The target was the DUF4468 domain-containing protein from Catalinimonas.

Target sequence: MILRGYSQPLDYSYTSEGKLVFSEVITVEEAEKNDLFALAVESFSKENKVRKDKENKTIRVSRSYTFHEKGILSRTPYAEINYQLFLEFKDNRYRYQLKDFDFLPYARNRYGKYETVERKRKSLENVIQNDSDWKEQEEAFLSMLNSEIDLLKLTMQGNLPKKADDSVSQVIELKEEW

Starting minibinder: MKRRNFYVTLNDGASSKYAEALQKLSEAYMELERKEAAGEGPEEARERVMRVRREARKMLRSQ

Predicted complex (target, then binder):
Amino acid sequence: MILRGYSQPLDYSYTSEGKLVFSEVITVEEAEKNDLFALAVESFSKENKVRKDKENKTIRVSRSYTFHEKGILSRTPYAEINYQLFLEFKDNRYRYQLKDFDFLPYARNRYGKYETVERKRKSLENVIQNDSDWKEQEEAFLSMLNSEIDLLKLTMQGNLPKKADDSVSQVIELKEEW
Amino acid sequence: MKRRNFYVTLNDGASSKYAEALQKLSEAYMELERKEAAGEGPEEARERVMRVRREARKMLRSQ
């Protein structure tokens, strides 16, 4: 097994219900469940949109990113992408899931101000399949997800990242037993 | 038509150090992806990702 210093390229993965998800089980040697949970609680302690479940030892972080388009002389908001980062812990391992993705576009209103357009909120899966402009934003999106996963792994001190497949989208089963 | 350029900002809910680390790492990954897609010897871009990742670790530990 070859240890790598950064995340592998991400491929799209979908549940059997068609929901976009990115998930990996990360091994952390010599780390008990409660220690992993406590480390994560401390690491997210400065975040406002964190739900911690002490009984089940899970953490849910609501993430919201604005994607901006760069012009030569301007930078304009294009869309918000929102998702959940969900963490589960066991002795010597944790699982993350990045899931529940949505896309909320910006538009200029009649006064020339950029604002999100709530009625055009869509699942990101729909945008990926149906919006011809997605390919232009895709690199920034996947790079952002890789960065989030890397920062999580740095925080949790995981040993080995799971290699992502290089090919087309695939369906995965999110197992209750992991 | 010219390729559109995007960048990402994390909305409220995280520290400014986290947001800075995310942005720098995201930029490094975008350069790596571009080089790999173009077949343009990606070793320098890989080294940059690794360097930026190390700096992000230091940045997060100091917050």

However plausible, the structures and binding effects described here were computed, not measured.

## Step 1: Loop position 13

The binder change p.Gly13Lys came out ahead in the prediction and gave the new working design. Gly13 had shared a backbone hydrogen bond with target Asn48, which lysine only grazed, while binder Ser16 gained a hydrogen bond to target Glu47. These contacts did not clearly explain the gain, although replacing glycine may have steadied the loop.

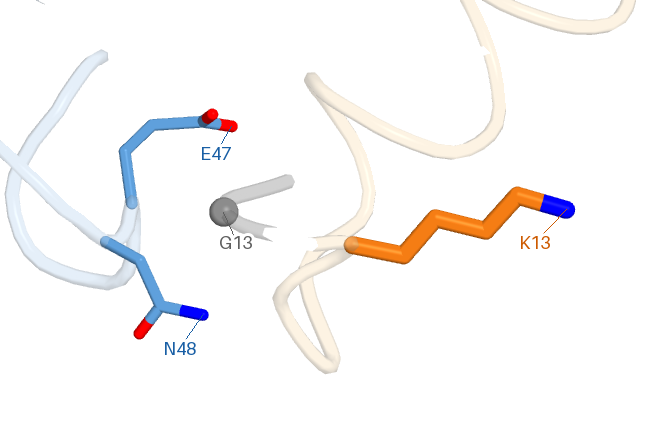
The p.Gly13Lys change, with the old residue gray, the new one orange, and target Glu47 and Asn48 blue. In every panel, a dashed line is a polar contact in that particular model; a bond that most other predictions lack is treated as absent in the text.

## Step 2: Loop position 14

Next door, p.Ala14Val made a better predicted binder and was kept. Alanine had scarcely reached the target loop from Lys46 to Asn48, whereas valine rested against Glu47. Binder Asp12 also gained contacts with target Arg63 and Ser64, though the Ser16 bond disappeared. The branched side chain probably seated the loop more snugly.

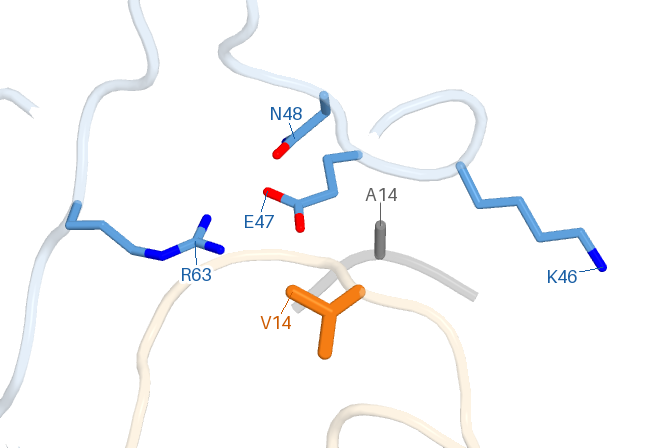
The p.Ala14Val change beside target Lys46, Glu47, Asn48 and Arg63.

## Step 3: The loop and second helix

Together, p.Val14Tyr, p.Arg46Tyr and p.Ala56Gln left the prediction level and were not adopted. Tyr14 lost valine's hold on target Glu47. In the second helix, Tyr46 met target Leu3 as arginine had, and Gln56 reached target Leu151. Losses and gains may have cancelled.

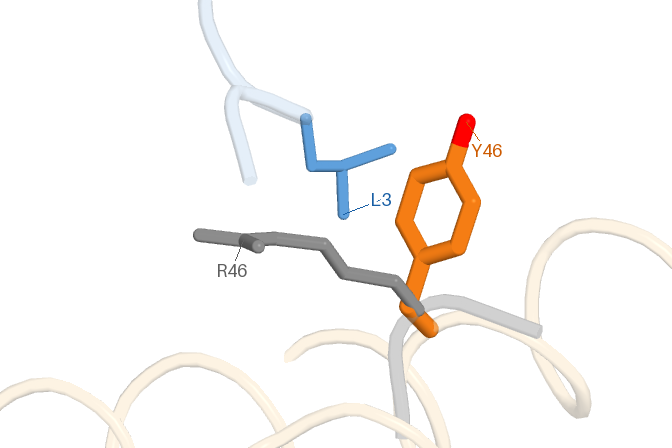
The p.Arg46Tyr change near target Leu3, with the old binder laid onto the new pose.

## Step 4: Strand position 7

With p.Tyr7Asp, predicted binding was about the same, so tyrosine stayed. Aspartate preserved the backbone pairing with target His68 and formed a salt bridge with target Arg75. That attraction perhaps offset the loss of the ring's packing and of side-chain contacts between binder Thr9 and His68.

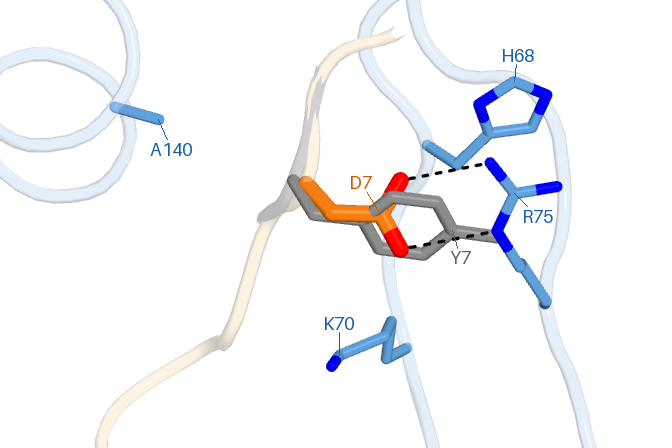
The p.Tyr7Asp change with target His68, Lys70 and Arg75.

## Step 5: Helix position 21

In the first helix, p.Ala21Phe produced a poorer predicted binder and was dropped. Both residues lay against target Leu151, so the ring found no new partner, and binder Tyr29 lost contact with target Ser147. The added bulk may have nudged the helix out of place.

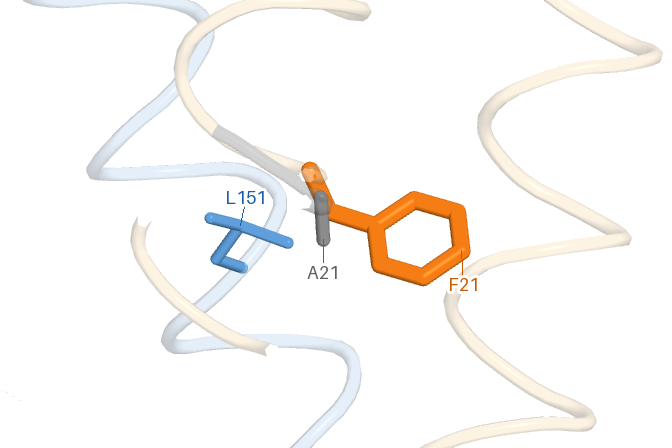
The p.Ala21Phe change against target Leu151.

## Step 6: Positions 4, 6 and 56

The combination of p.Arg4Asn, p.Phe6Lys and p.Ala56Leu came out far behind in the prediction and was discarded. The variant could not be placed reliably on the target. In the working design, Arg4 had formed salt bridges with target Glu69 and Asp133, and Phe6 had nestled among target Glu69, Tyr78, Glu136 and Gln137. Losing these anchors seemed a likelier cause than replacing the peripheral Ala56, but no change was isolated.

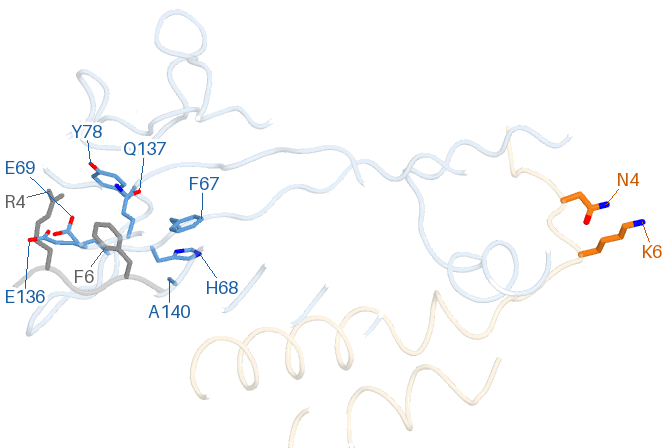
The p.Phe6Lys and p.Arg4Asn changes near target Glu69, Tyr78, Glu136 and Gln137, with the variant laid onto the earlier pose.

## Step 7: Loop position 5

Just before the strand, p.Asn5Met drew level in the prediction and was not retained. Either residue bonded to target Lys70 backbone to backbone, an interaction that asks little of the side chain.

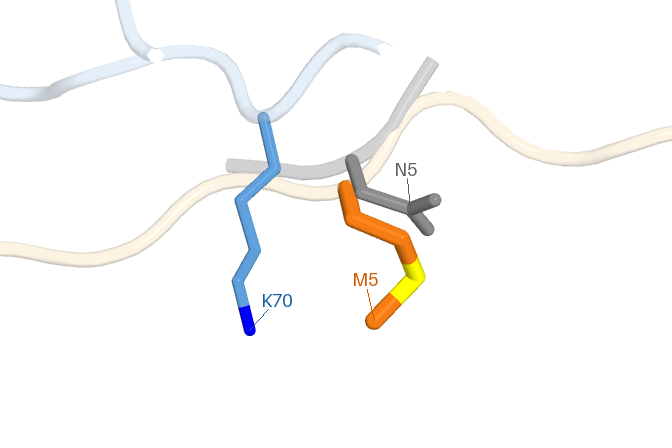
The p.Asn5Met change beside target Lys70.

## Step 8: Helix position 26

A better predicted binder resulted from p.Ser26Phe, which joined the working design. This first-helix position kept its backbone hydrogen bond to target Ser147, and the ring now covered Ala140, Ser143 and Met144 on the target helix. It probably buried a largely nonpolar patch that serine was too small to reach.

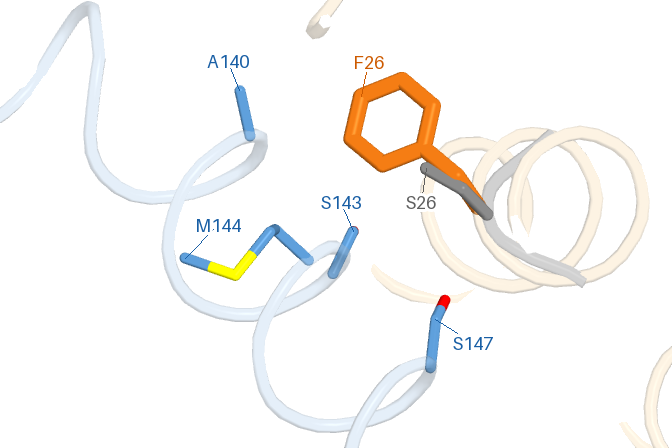
The p.Ser26Phe change with target Ala140, Ser143, Met144 and Ser147.

## Step 9: Helix position 53

The second-helix change p.Arg53Ile came out even in the prediction, and arginine remained. Isoleucine gave up a salt bridge to target Asp150 and a hydrogen bond to the backbone of target Gly5, but still touched target Tyr6 and added Leu154. Nonpolar contact apparently compensated for the polar losses.

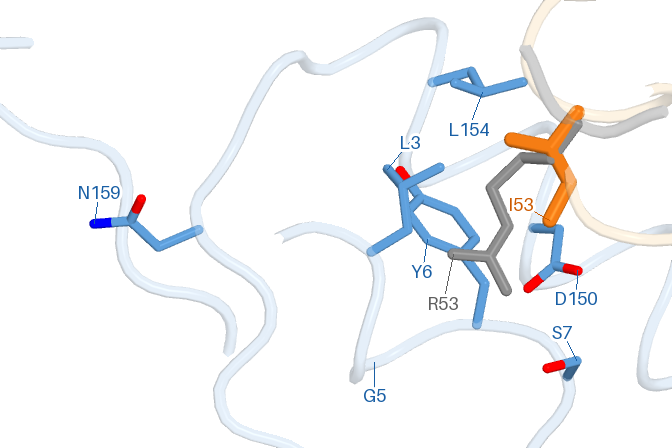
The p.Arg53Ile change among target Gly5, Tyr6, Asp150 and Leu154.

## Step 10: Strand position 8

Introducing p.Val8Pro gave a far poorer predicted binder, which was set aside. Valine had contacted target Tyr65 and Phe67; proline kept only Phe67, and binder Phe6 and Tyr7 lost their packing against target His68. Proline restricts the backbone and lacks an amide hydrogen, so it plausibly distorted the strand that paired with the target.

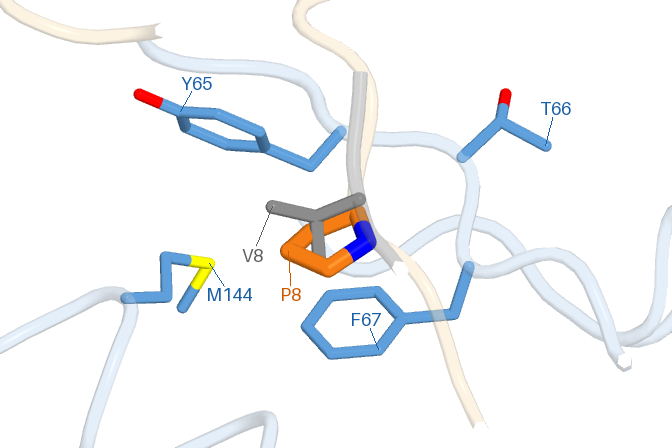
The p.Val8Pro change with target Tyr65, Thr66, Phe67 and Met144.

## Step 11: Positions 4, 6 and 26

A variant carrying p.Arg4Phe, p.Phe6Met and p.Phe26Tyr fell far behind in the prediction and was rejected. Phe4 touched target Glu139 but could not replace the salt bridges to Glu69, Asp133 and Glu136. Met6 lost target His68 and Glu136, and Tyr26 lost target Ala140 and the bond to Ser147. As in step 6, suspicion fell on positions 4 and 6, though position 26 may have contributed.

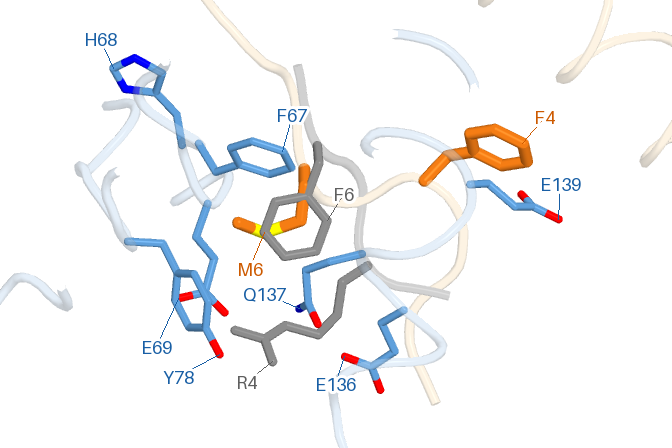
The p.Phe6Met and p.Arg4Phe changes near target His68, Glu69, Tyr78, Glu136 and Glu139.

## Step 12: Positions 6, 12 and 18

Predicted binding hardly moved with p.Phe6Tyr, p.Asp12Asn and p.Tyr18Glu, and none was kept. Tyr6 stayed against target Glu69 and Tyr78 and bonded to the backbone of Glu136. Asn12 traded a salt bridge with target Lys49 for hydrogen bonds to target Glu47 and Ser62. These additions may have balanced the hydrogen bonds to target Arg63 and Glu148 lost at binder position 18.

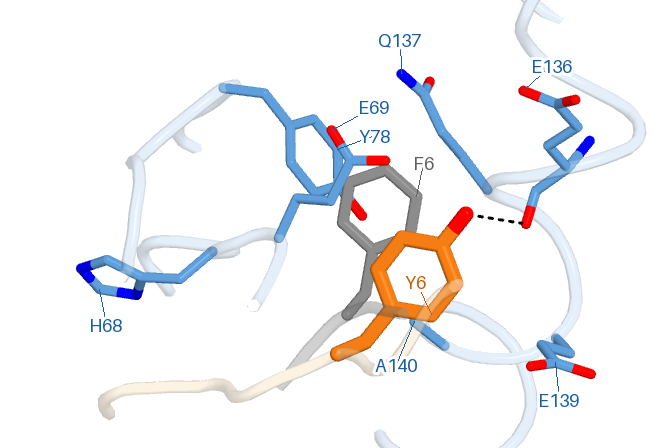
The p.Phe6Tyr change with target Glu69, Tyr78, Glu136, Glu139 and Ala140.

## Step 13: Helix position 56

Neither ahead nor behind in the prediction, p.Ala56Ser was passed over. Both small side chains merely brushed target Leu151 and Leu154, and the new hydroxyl found no partner on the target.

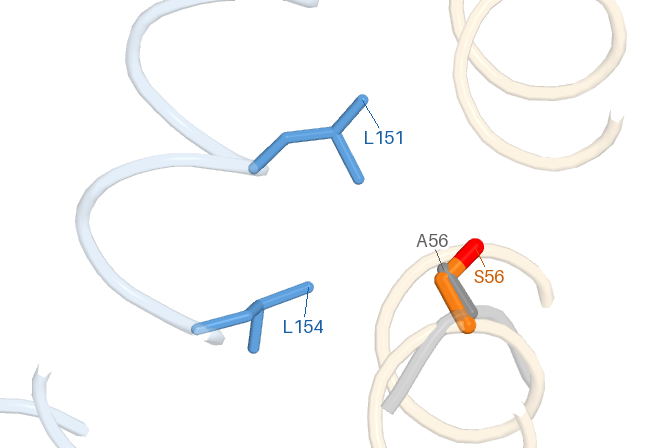
The p.Ala56Ser change near target Leu151 and Leu154.

## Step 14: Positions 6, 13 and 21

Combining p.Phe6Tyr, p.Lys13Gln and p.Ala21Gly yielded a comparable predicted binder, leaving the working design unchanged. Tyr6 and Gln13 bonded to the target backbone at Glu136 and Lys46, respectively. Against that, Gly21 nearly lost touch with target Leu151, and binder Arg4 lost its salt bridge to target Asp133. An aromatic replacement at position 6 again appeared tolerable.

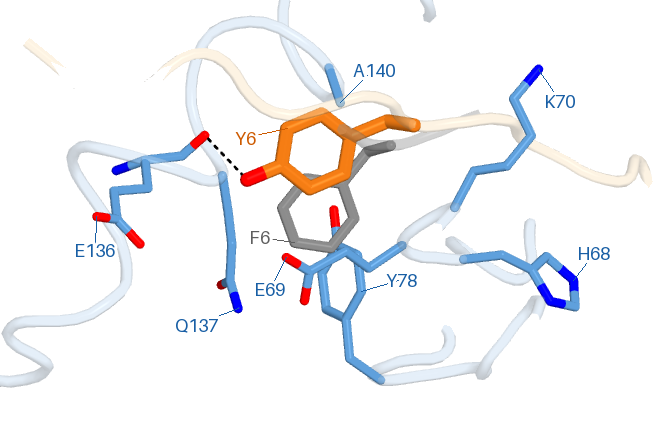
The p.Phe6Tyr change among target Glu69, Tyr78, Glu136 and Ala140.

## Step 15: Both helices

The set p.Tyr18Arg, p.Leu22Phe and p.Met59Ile came out ahead in the prediction, and all three were carried forward. Where tyrosine had hydrogen-bonded to target Arg63 and Glu148, Arg18 formed salt bridges with target Glu47 and Glu148, despite the like charge of Arg63 nearby. Phe22 kept leucine's contacts with target Tyr65, Ser147 and Leu151 and exchanged Glu148 for Met144. Position 59 had no lasting target contact before or after. The first two changes therefore seemed the likelier contributors, though neither was tested alone.

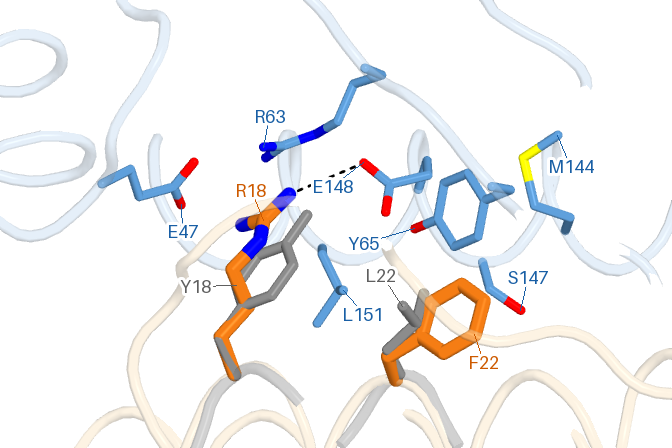
The p.Leu22Phe and p.Tyr18Arg changes with target Glu47, Arg63, Tyr65, Met144, Glu148 and Leu151.

## Step 16: Arginine at position 13

The prediction was essentially unchanged by p.Lys13Arg, so lysine stayed. Arginine carried the same charge and reproduced both the packing and the backbone hydrogen bond that lysine by now made with target Asn48.

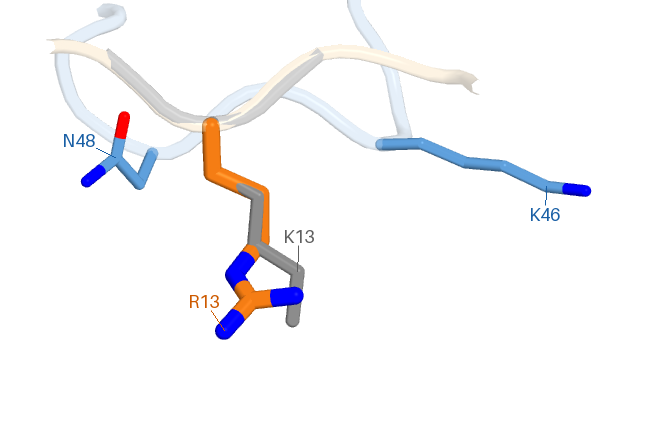
The p.Lys13Arg change beside target Lys46 and Asn48.

## Step 17: Leucine at position 5

With p.Asn5Leu, the variant tied the working design in the prediction and was not taken up. Leucine preserved the backbone bond to target Lys70 and also leaned against that residue, without evident benefit. As with methionine, the main chain seemed to do the work.

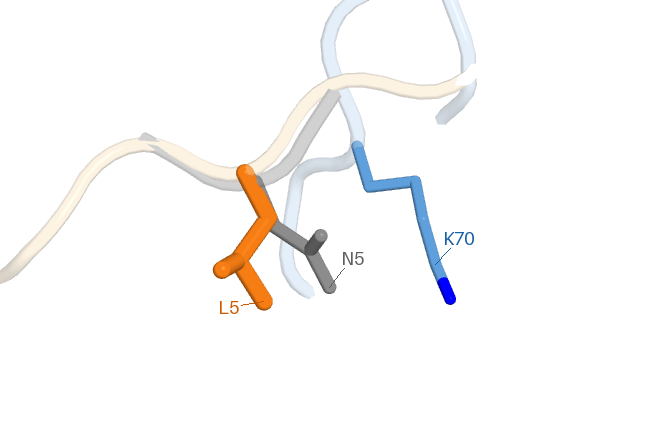
The p.Asn5Leu change beside target Lys70.

## Step 18: Glutamate at position 13

The charge reversal p.Lys13Glu made neither a better nor a poorer predicted binder and was not kept. The contacts with target Asn48 persisted, suggesting that the gain in step 1 owed more to replacing glycine than to adding positive charge.

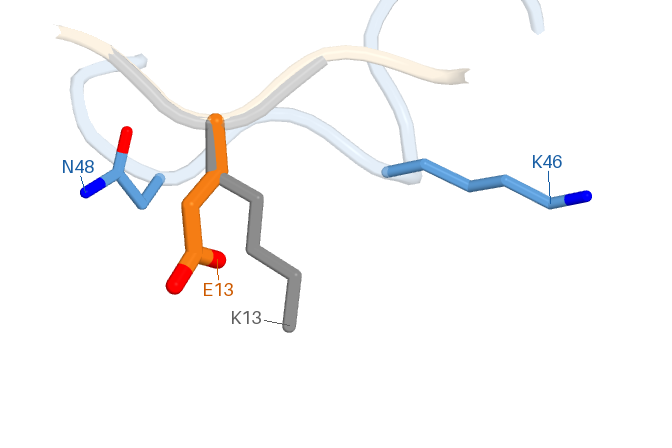
The p.Lys13Glu change near target Lys46 and Asn48.

## The resulting design

The best design emerged from step 15 and was a far better predicted binder than the start, with a confidently modelled interface. It carried p.Gly13Lys, p.Ala14Val, p.Tyr18Arg, p.Leu22Phe, p.Ser26Phe and p.Met59Ile.

Final sequence: MKRRNFYVTLNDKVSSKRAEAFQKLFEAYMELERKEAAGEGPEEARERVMRVRREARKILRSQ

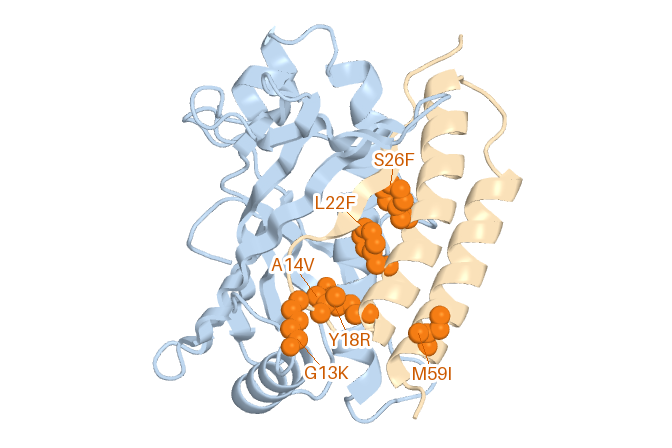
The final complex, with the target pale blue, the binder pale orange, and side chains that differ from the start as orange spheres.

The predictions favored a binder whose residues 5 to 11 paired, backbone to backbone, with the target strand from Ser64 to Lys70, placing Val8 against target Tyr65 and Phe67. At one end, they favored positive Arg4 facing target Glu69, Asp133 and Glu136, together with an aromatic residue 6 beside target Tyr78. At the other, they preferred valine at 14 and a residue other than glycine at 13, whose charge mattered little.

Along the first helix, they favored phenylalanine at 26 over target Ala140 and Met144 and, on joint evidence only, Phe22 beside target Tyr65 with Arg18 between target Glu47 and Glu148. Binder positions 5, 7, 53 and 56 accepted the single changes tried without predicted gain. The predictions argued against proline at strand position 8, a bulky ring at 21, and removing the charge at 4 together with the ring at 6.